Scientist: The target is YmaF from Paenibacillus: MNPQSLHANRTVEPEGPAHAHEFRIRTAPALGHTHHMLLYTYAVNGTGEDGHIHMFQGHTLMADGSHFHRVTGQTGPAIPLPGGKHYHEASGELDDEPFQPKGGYYTTMLSVPRHVHGYAGRSGPPIGTEPPGW

The starting minibinder is: QNYIKEYKKMKKKMKKYLKKLKKIVKKGSVEGFNQYLQLLNVYYLIVEKFAEHPTEEIYKTYEAIFLKEKKKVKKFLKEYKKNN

Predicted starting complex, target first:
Amino acid sequence: MNPQSLHANRTVEPEGPAHAHEFRIRTAPALGHTHHMLLYTYAVNGTGEDGHIHMFQGHTLMADGSHFHRVTGQTGPAIPLPGGKHYHEASGELDDEPFQPKGGYYTTMLSVPRHVHGYAGRSGPPIGTEPPGW
Amino acid sequence: QNYIKEYKKMKKKMKKYLKKLKKIVKKGSVEGFNQYLQLLNVYYLIVEKFAEHPTEEIYKTYEAIFLKEKKKVKKFLKEYKKNN
């Protein structure tokens, strides 16, 4: 039992180095194609022992030069590894709207029906605790 | 603390690379657009999420991410120029 008697009305801020993770996931197929989901999480302070999570959002790469999807999500809790390292797992579904390049940004690709890709994978190691110059 | 100044420089440099990639995208390059999307993901982290927790440690984390993506973009731009 961990008594919280000193500051019961306040949470302790997470301790540990600031860091983020990279996900490199090939999505599940839908409508005969997949996407590469290559993105970074939001940074948080944490260690492999504290059960922290990361939020993330971004865009997949295009499938065969056609379209891409947006994604938002969160990881599972930190999973410790030897040497004080850790990783996270992430799973979920992409946003179902297909986008294509247009002008200086992008817009819905109306010729592709809305569809969903699932994803699941694990992150790389913490980024931000490495020496400068990587 | 000079990290705010370095943050502004990093943001400006990132905008320069996005502009270079956009020119390639206008020529119809799928690989160019994929590089643009990847760098845009990083730009969003730095512009939007750094502001929520503007500490030197958070800046250093996003700087490390930017340096990784900058390396990829520079390699792509070099290869694109060589083949076009």
């Amino acid at each position: 039992m961990n008594p919280q008697s000193l500051h019961a009305n306040r949470t302790v801020e997470p301790e540990g180095p600031a860091h983020a993770h990279e996900f490199r996931i090939r999505t599940a197929p839908a409508l005969g194609h997949t996407h590469h989901m290559l993105l970074y999480t939001y940074a948080v302070n944490g260690t492999g022992e504290d059960g922290h999570i990361h939020m993330f959002q971004g865009h997949t790469l295009m499938a065969d030069g056609s379209h891409f999807h947006r994604v938002t999500g969160q990881t599972g809790p930190a999973i410790p590894l030897p040497g004080g390292k850790h990783y996270h797992e992430a799973s979920g579904e992409l946003d179902d709207e297909p986008f294509q390049p247009k002008g200086g940004y992008y817009t819905t690709m109306l010729s592709v029906p809305r569809h969903v890709h699932g994803y699941a994978g694990r992150s790389g190691p913490p980024i931000g605790t490495e020496p400068p110059g990587w | 603390q000079n990290y705010i100044k370095e943050y502004k420089k990093m943001k400006k440099k990132m905008k320069k690379y996005l502009k270079k990639l956009k020119k390639i995208v206008k020529k119809g390059s799928v690989e160019g657009f994929n590089q643009y999307l990847q760098l845009l993901n990083v730009y969003y982290l730095i512009v939007e999420k750094f502001a929520e927790h503007p500490t030197e440690e958070i800046y250093k984390t996003y700087e490390a991410i930017f340096l990784k993506e900058k390396k990829k973009v520079k390699k792509f731009l070099k290869e694109y120029k060589k083949n076009n």

Colleague: Every structure and effect here is computed rather than measured, from comparisons of predicted interfaces.

Scientist: Y44, on the binder's second helix, rests against target Q57. Does Y44→D outperform the starting template at binding?

Colleague: No, they're predicted to perform alike, so the template stays. D44 makes no lasting contact, which suggests the ring contributes little here.

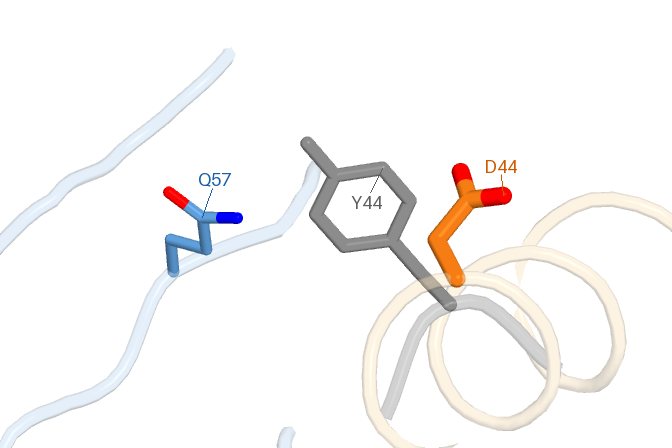
Y44→D beside target Q57, with the old side chain gray, the new one orange and target residues blue. Dashes in these pictures mark polar contacts in a single prediction; only those that persist from model to model count as bonds in the text.

Scientist: T61, on the third helix, hydrogen-bonds to target A18's backbone and touches target H19, A20, A43 and G128. Any binding benefit from T61→M?

Colleague: None. It's a large predicted liability, and the binder has no reliable placement. Methionine is probably too long for this enclosed spot.

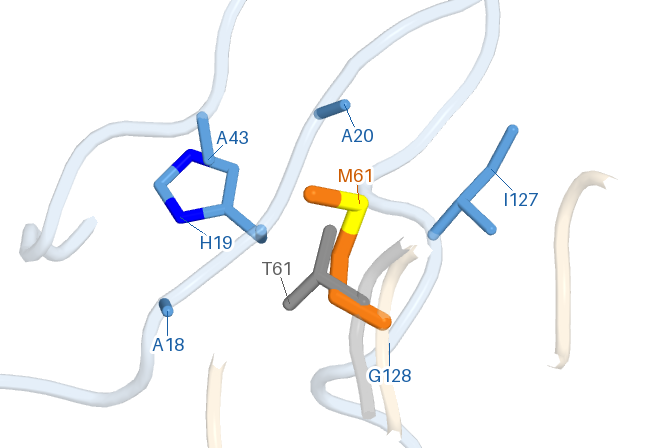
T61→M among target A18, H19, A20 and A43.

Scientist: On the second helix, V42 meets target Y40, and Y44 meets target Q57. Is V42→Y/Y44→L deleterious to binding?

Colleague: Yes, severely so in the prediction, which leaves the docking uncertain. A tyrosine at 42 might crowd target Y40, but the two mutations can't be separated.

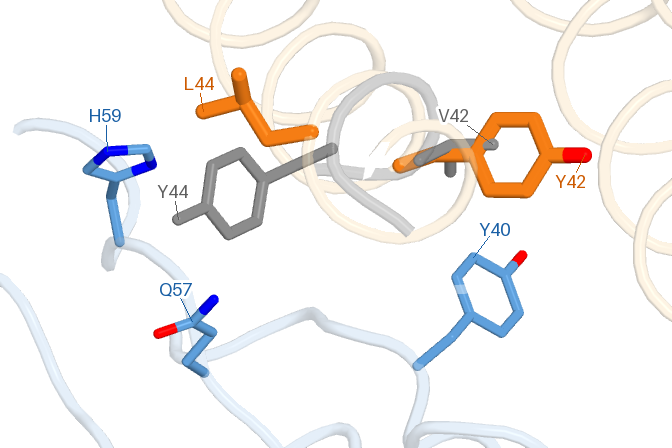
V42→Y/Y44→L near target Y40, Q57 and H59.

Scientist: Back to T61, bonded to target A18's backbone. Would you keep T61→V or drop it?

Colleague: Keep it; predicted binding improves, and this becomes the template. V61 gives up the hydrogen bond but nestles against target A18, H19, A20 and A43. Valine has threonine's shape with a methyl replacing the hydroxyl, so the spot seems to prefer something compact and nonpolar.

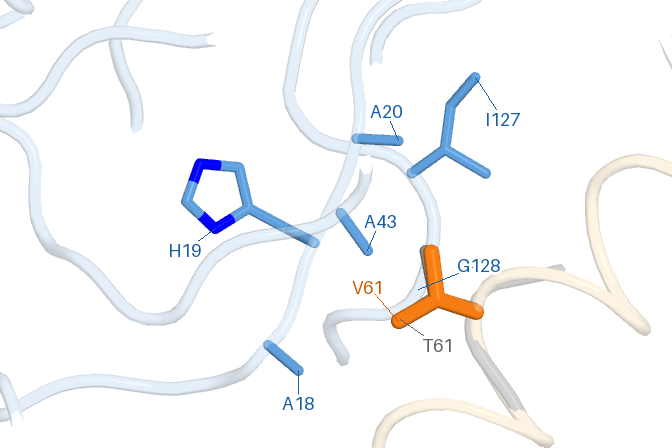
T61→V among target A18, H19, A20 and A43.

Scientist: V25, on the first helix, has no stable target contact, while K49, on the second, lies against target Y42. Does V25→K/K49→M outperform the template?

Colleague: No, it's predicted to underperform badly. K25 grazes target P101 and G103, and M49 touches target Y42 and A43, but the second helix loses packing on target H59 and L61. Either mutation could be responsible.

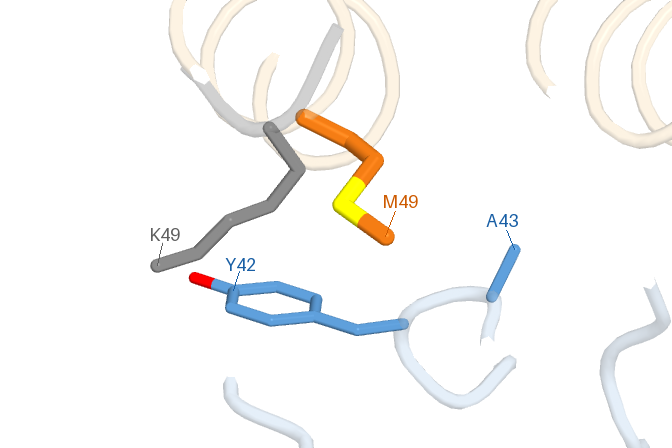
K49→M beside target Y42 and A43.

Scientist: F33, on the second helix, sits against target M62, F68 and P101. Any benefit from F33→L?

Colleague: None; it's a predicted liability. L33 still reaches target M62 and P101 but misses F68. This hydrophobic patch probably needs the ring's breadth.

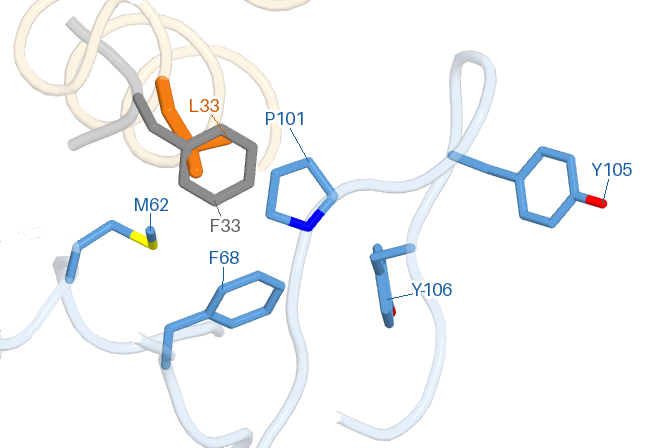
F33→L with target M62, F68 and P101.

Scientist: Y62, on the third helix, leans on target A43 and hydrogen-bonds to its backbone. Is Y62→T deleterious?

Colleague: Yes, it's computed to weaken binding. T62 loses both interactions. Threonine has a hydroxyl too, but is presumably too short to deliver it.

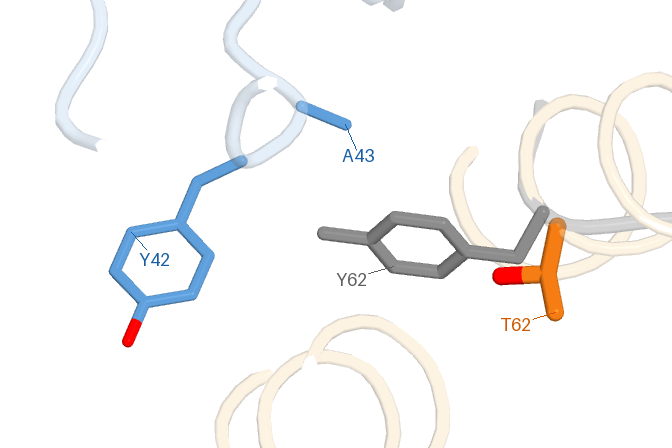
Y62→T near target Y42 and A43.

Scientist: Q38, on the second helix, touches target L61, and A64, on the third, just brushes target I127. Keep or drop Q38→L/A64→K?

Colleague: Keep it; modelled binding improves, making this the template. Binder L38 nests against target L38 and L61, while K64 lies along target I127 and forms a salt bridge with target E130. Binder N41 also gains a hydrogen bond to target L38's backbone. Both mutations suit their surroundings, so neither gets sole credit.

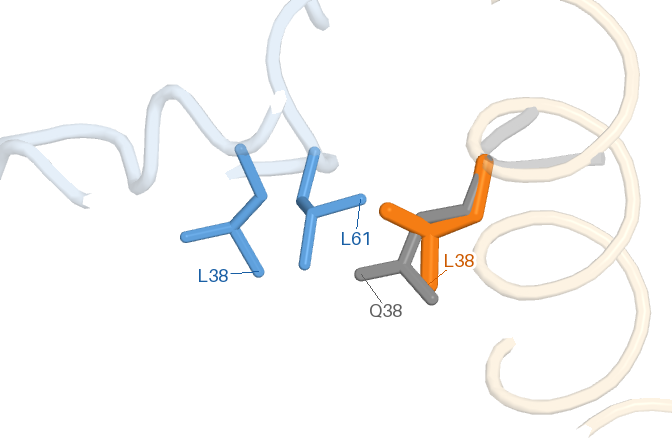
Q38→L with target L38 and L61.

Scientist: Y62 still holds target A43. Does Y62→E outperform the template?

Colleague: No, it falls far short in the prediction. The binder docks differently, with E62 only skimming target Y106. Glutamate lacks the ring and normally can't donate a hydrogen bond, which may cost the binder an anchor.

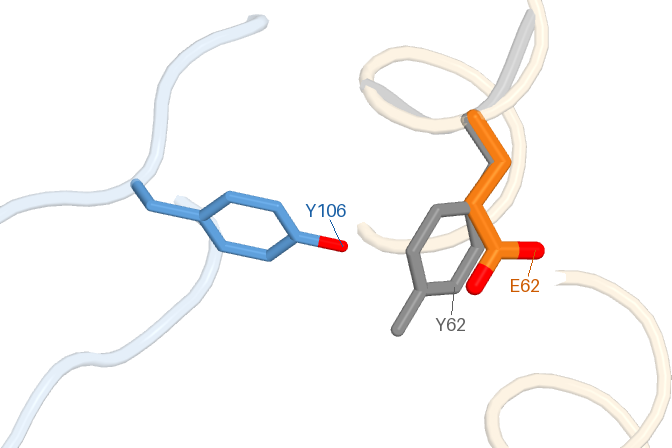
Y62→E near target Y106, with the template overlaid on the candidate's pose.

Scientist: L37, on the second helix, contacts target H59 and F68. Any benefit from L37→F?

Colleague: None; we'd expect weaker binding. F37 touches target H59 and Y106, and its backbone hydrogen-bonds to that histidine, but it leaves target F68. Binder L38 and L40 lose packing too, so the ring may nudge the helix out of place.

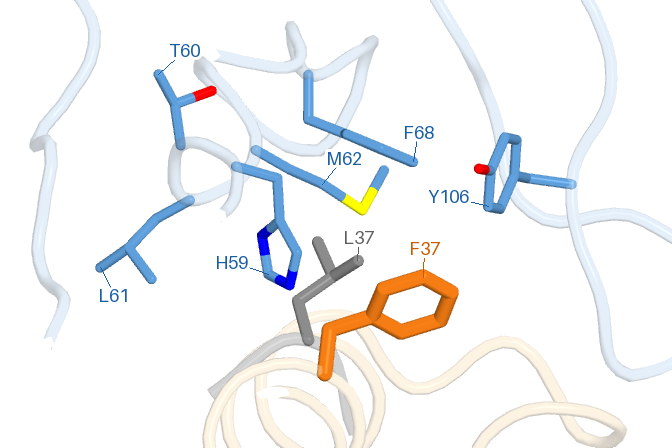
L37→F among target H59, F68 and Y106.

Scientist: Binder L38 sits on target L38 and L61, and Y62 bonds to target A43. Is L38→F/Y62→F deleterious?

Colleague: Yes, it's predicted to be very damaging. F38 keeps target L38 but trades target L61 for Y40, and F62 has no persistent contact. Losing tyrosine's hydroxyl plausibly matters, though the extra bulk at 38 could too.

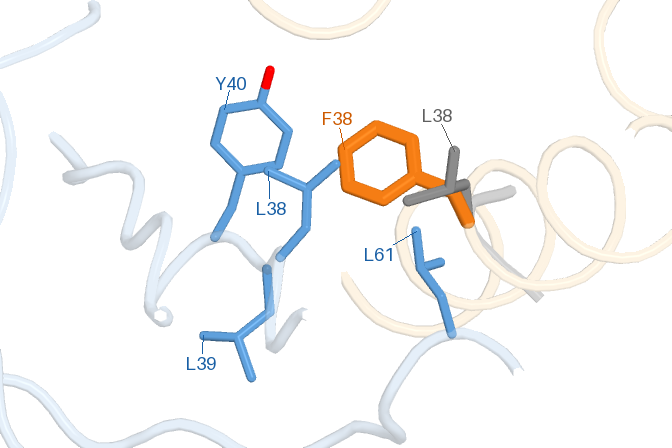
L38→F with target L38, Y40 and L61.

Scientist: N34, on the second helix, touches target L61 and hydrogen-bonds to target M62's backbone. Would you keep N34→W?

Colleague: Drop it; predicted binding suffers. W34 retains the packing but not the hydrogen bond, and binder L40 and Y44 come off target H59. A larger side chain apparently can't replace a well-placed amide.

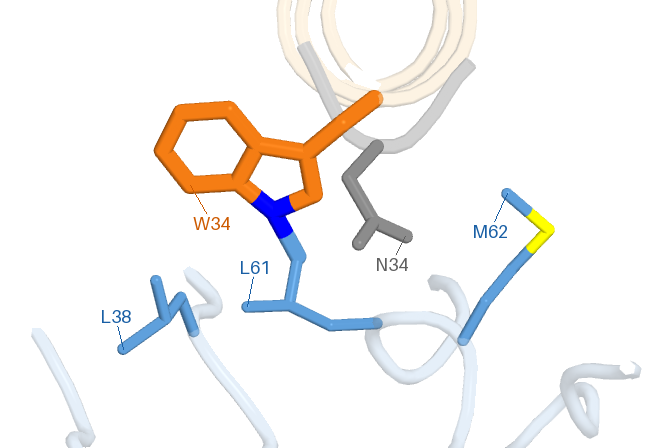
N34→W beside target L61 and M62.

Scientist: V25 now touches target G104, and K64 meets target I127 and E130. Does V25→A/K64→E outperform the template?

Colleague: No, their predicted binding is similar, so the template stands. A25 loses contact. E64 stays on target I127 and swaps the salt bridge for a hydrogen bond to target G128's backbone. Unless the mutations offset each other, positive charge at 64 looks dispensable.

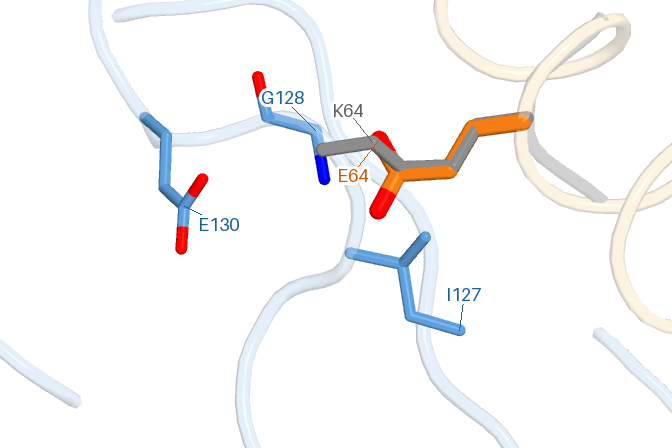
K64→E with target I127, G128 and E130.

Scientist: Returning to N34 and its bond to target M62, any benefit from N34→S?

Colleague: None. It's modelled as a liability. S34 loses that bond and scarcely reaches target L61, while binder N41 rearranges its backbone partners on the target. With both larger and smaller replacements faring worse, asparagine's reach and amide seem well matched here.

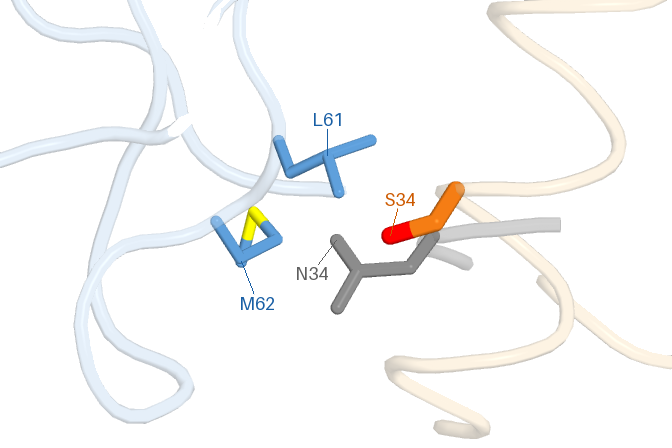
N34→S beside target L61 and M62.

Scientist: Binder L38 covers target L38 and L61, and K68, on the third helix, forms a salt bridge with target E22. Is L38→A/K68→Q deleterious?

Colleague: Yes, predicted binding drops. A38 loses the leucine contacts. Q68 hydrogen-bonds to target Y40, and binder K72 takes over the bridge to target E22. That compensation hints that the lost packing is the cost, but neither mutation appears alone.

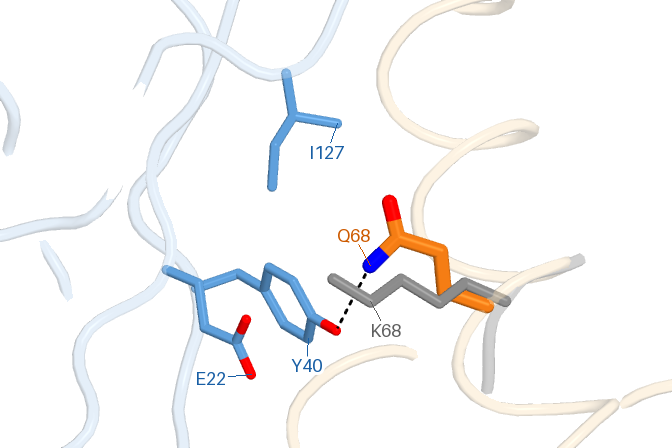
K68→Q near target E22 and Y40.

Scientist: In this template, Y44 rests on target H59. Keep or drop Y44→D?

Colleague: Keep it; computed binding improves, and it becomes the template. D44 only grazes target H59, and K64's salt bridge to target E130 disappears, so the contacts don't explain the gain. The same mutation was neutral earlier, so its effect may depend on the surrounding sequence.

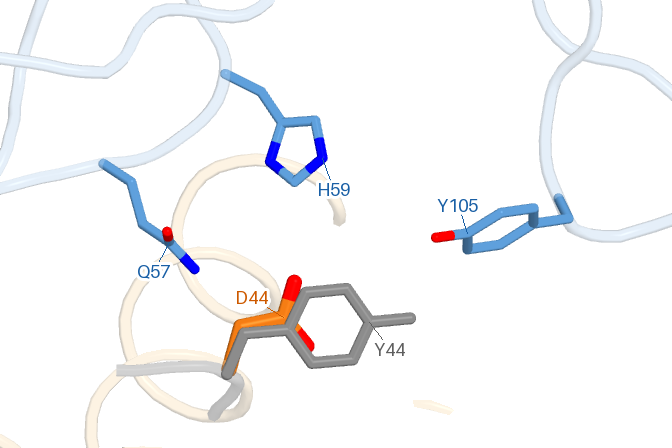
Y44→D near target Q57, H59 and Y105.

Scientist: E57, on the third helix, hydrogen-bonds to target N45. Does E57→K outperform the template?

Colleague: No, it's predicted to do far worse. K57 loses that bond and makes only glancing contact with target A18. Glutamate can accept a hydrogen bond from asparagine's amide, whereas lysine only donates, which may be the problem.

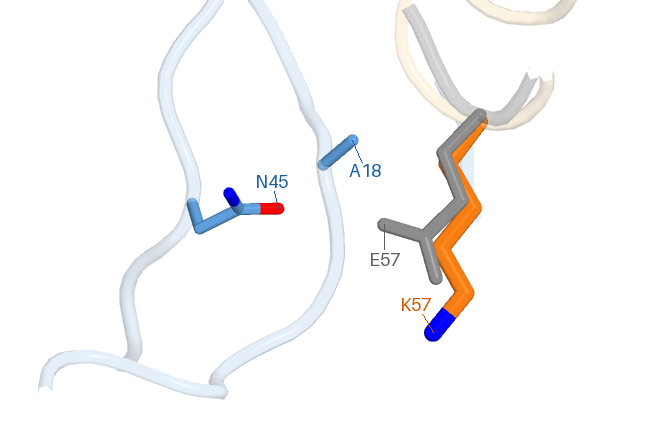
E57→K near target A18 and N45.

Scientist: Which design is best overall?

Colleague: The one carrying Q38→L/Y44→D/T61→V/A64→K, with a confidently modelled interface and far better predicted binding than the start: QNYIKEYKKMKKKMKKYLKKLKKIVKKGSVEGFNQYLLLLNVYDLIVEKFAEHPTEEIYKVYEKIFLKEKKKVKKFLKEYKKNN

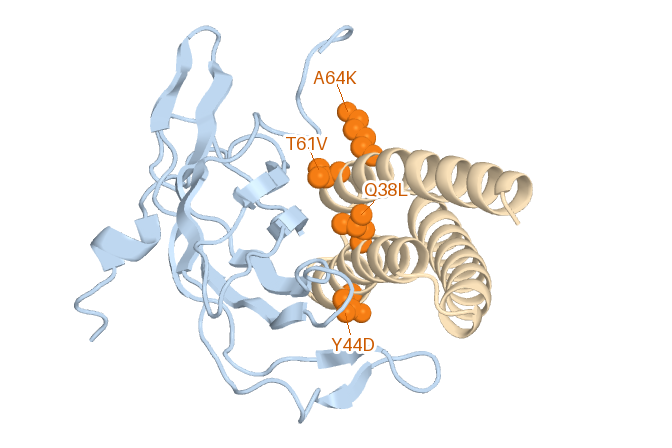
The final complex, with the target pale blue, the binder pale orange and the side chains at Q38→L/Y44→D/T61→V/A64→K as orange spheres.

Scientist: So what does this target want from a binder?

Colleague: On the second helix, the predictions favor closely fitted hydrophobic side chains: phenylalanine at 33 and leucine at 37 against the target's H59, M62 and F68 patch, and probably leucine at 38 against target L38 and L61. Among these, asparagine at 34 bonds to target M62's backbone. N41 does likewise at target H59, though no candidate replaces it.

On the third helix, they favor glutamate at 57 for target N45, a compact nonpolar valine at 61, and tyrosine at 62 to reach target A43's backbone. Position 44 needs no ring, and 64 appears to tolerate either charge.

They argue against extra bulk at 34, 37 or 61, shrinking 33, 34 or 62, an acid at 62, and reversing the charge at 57.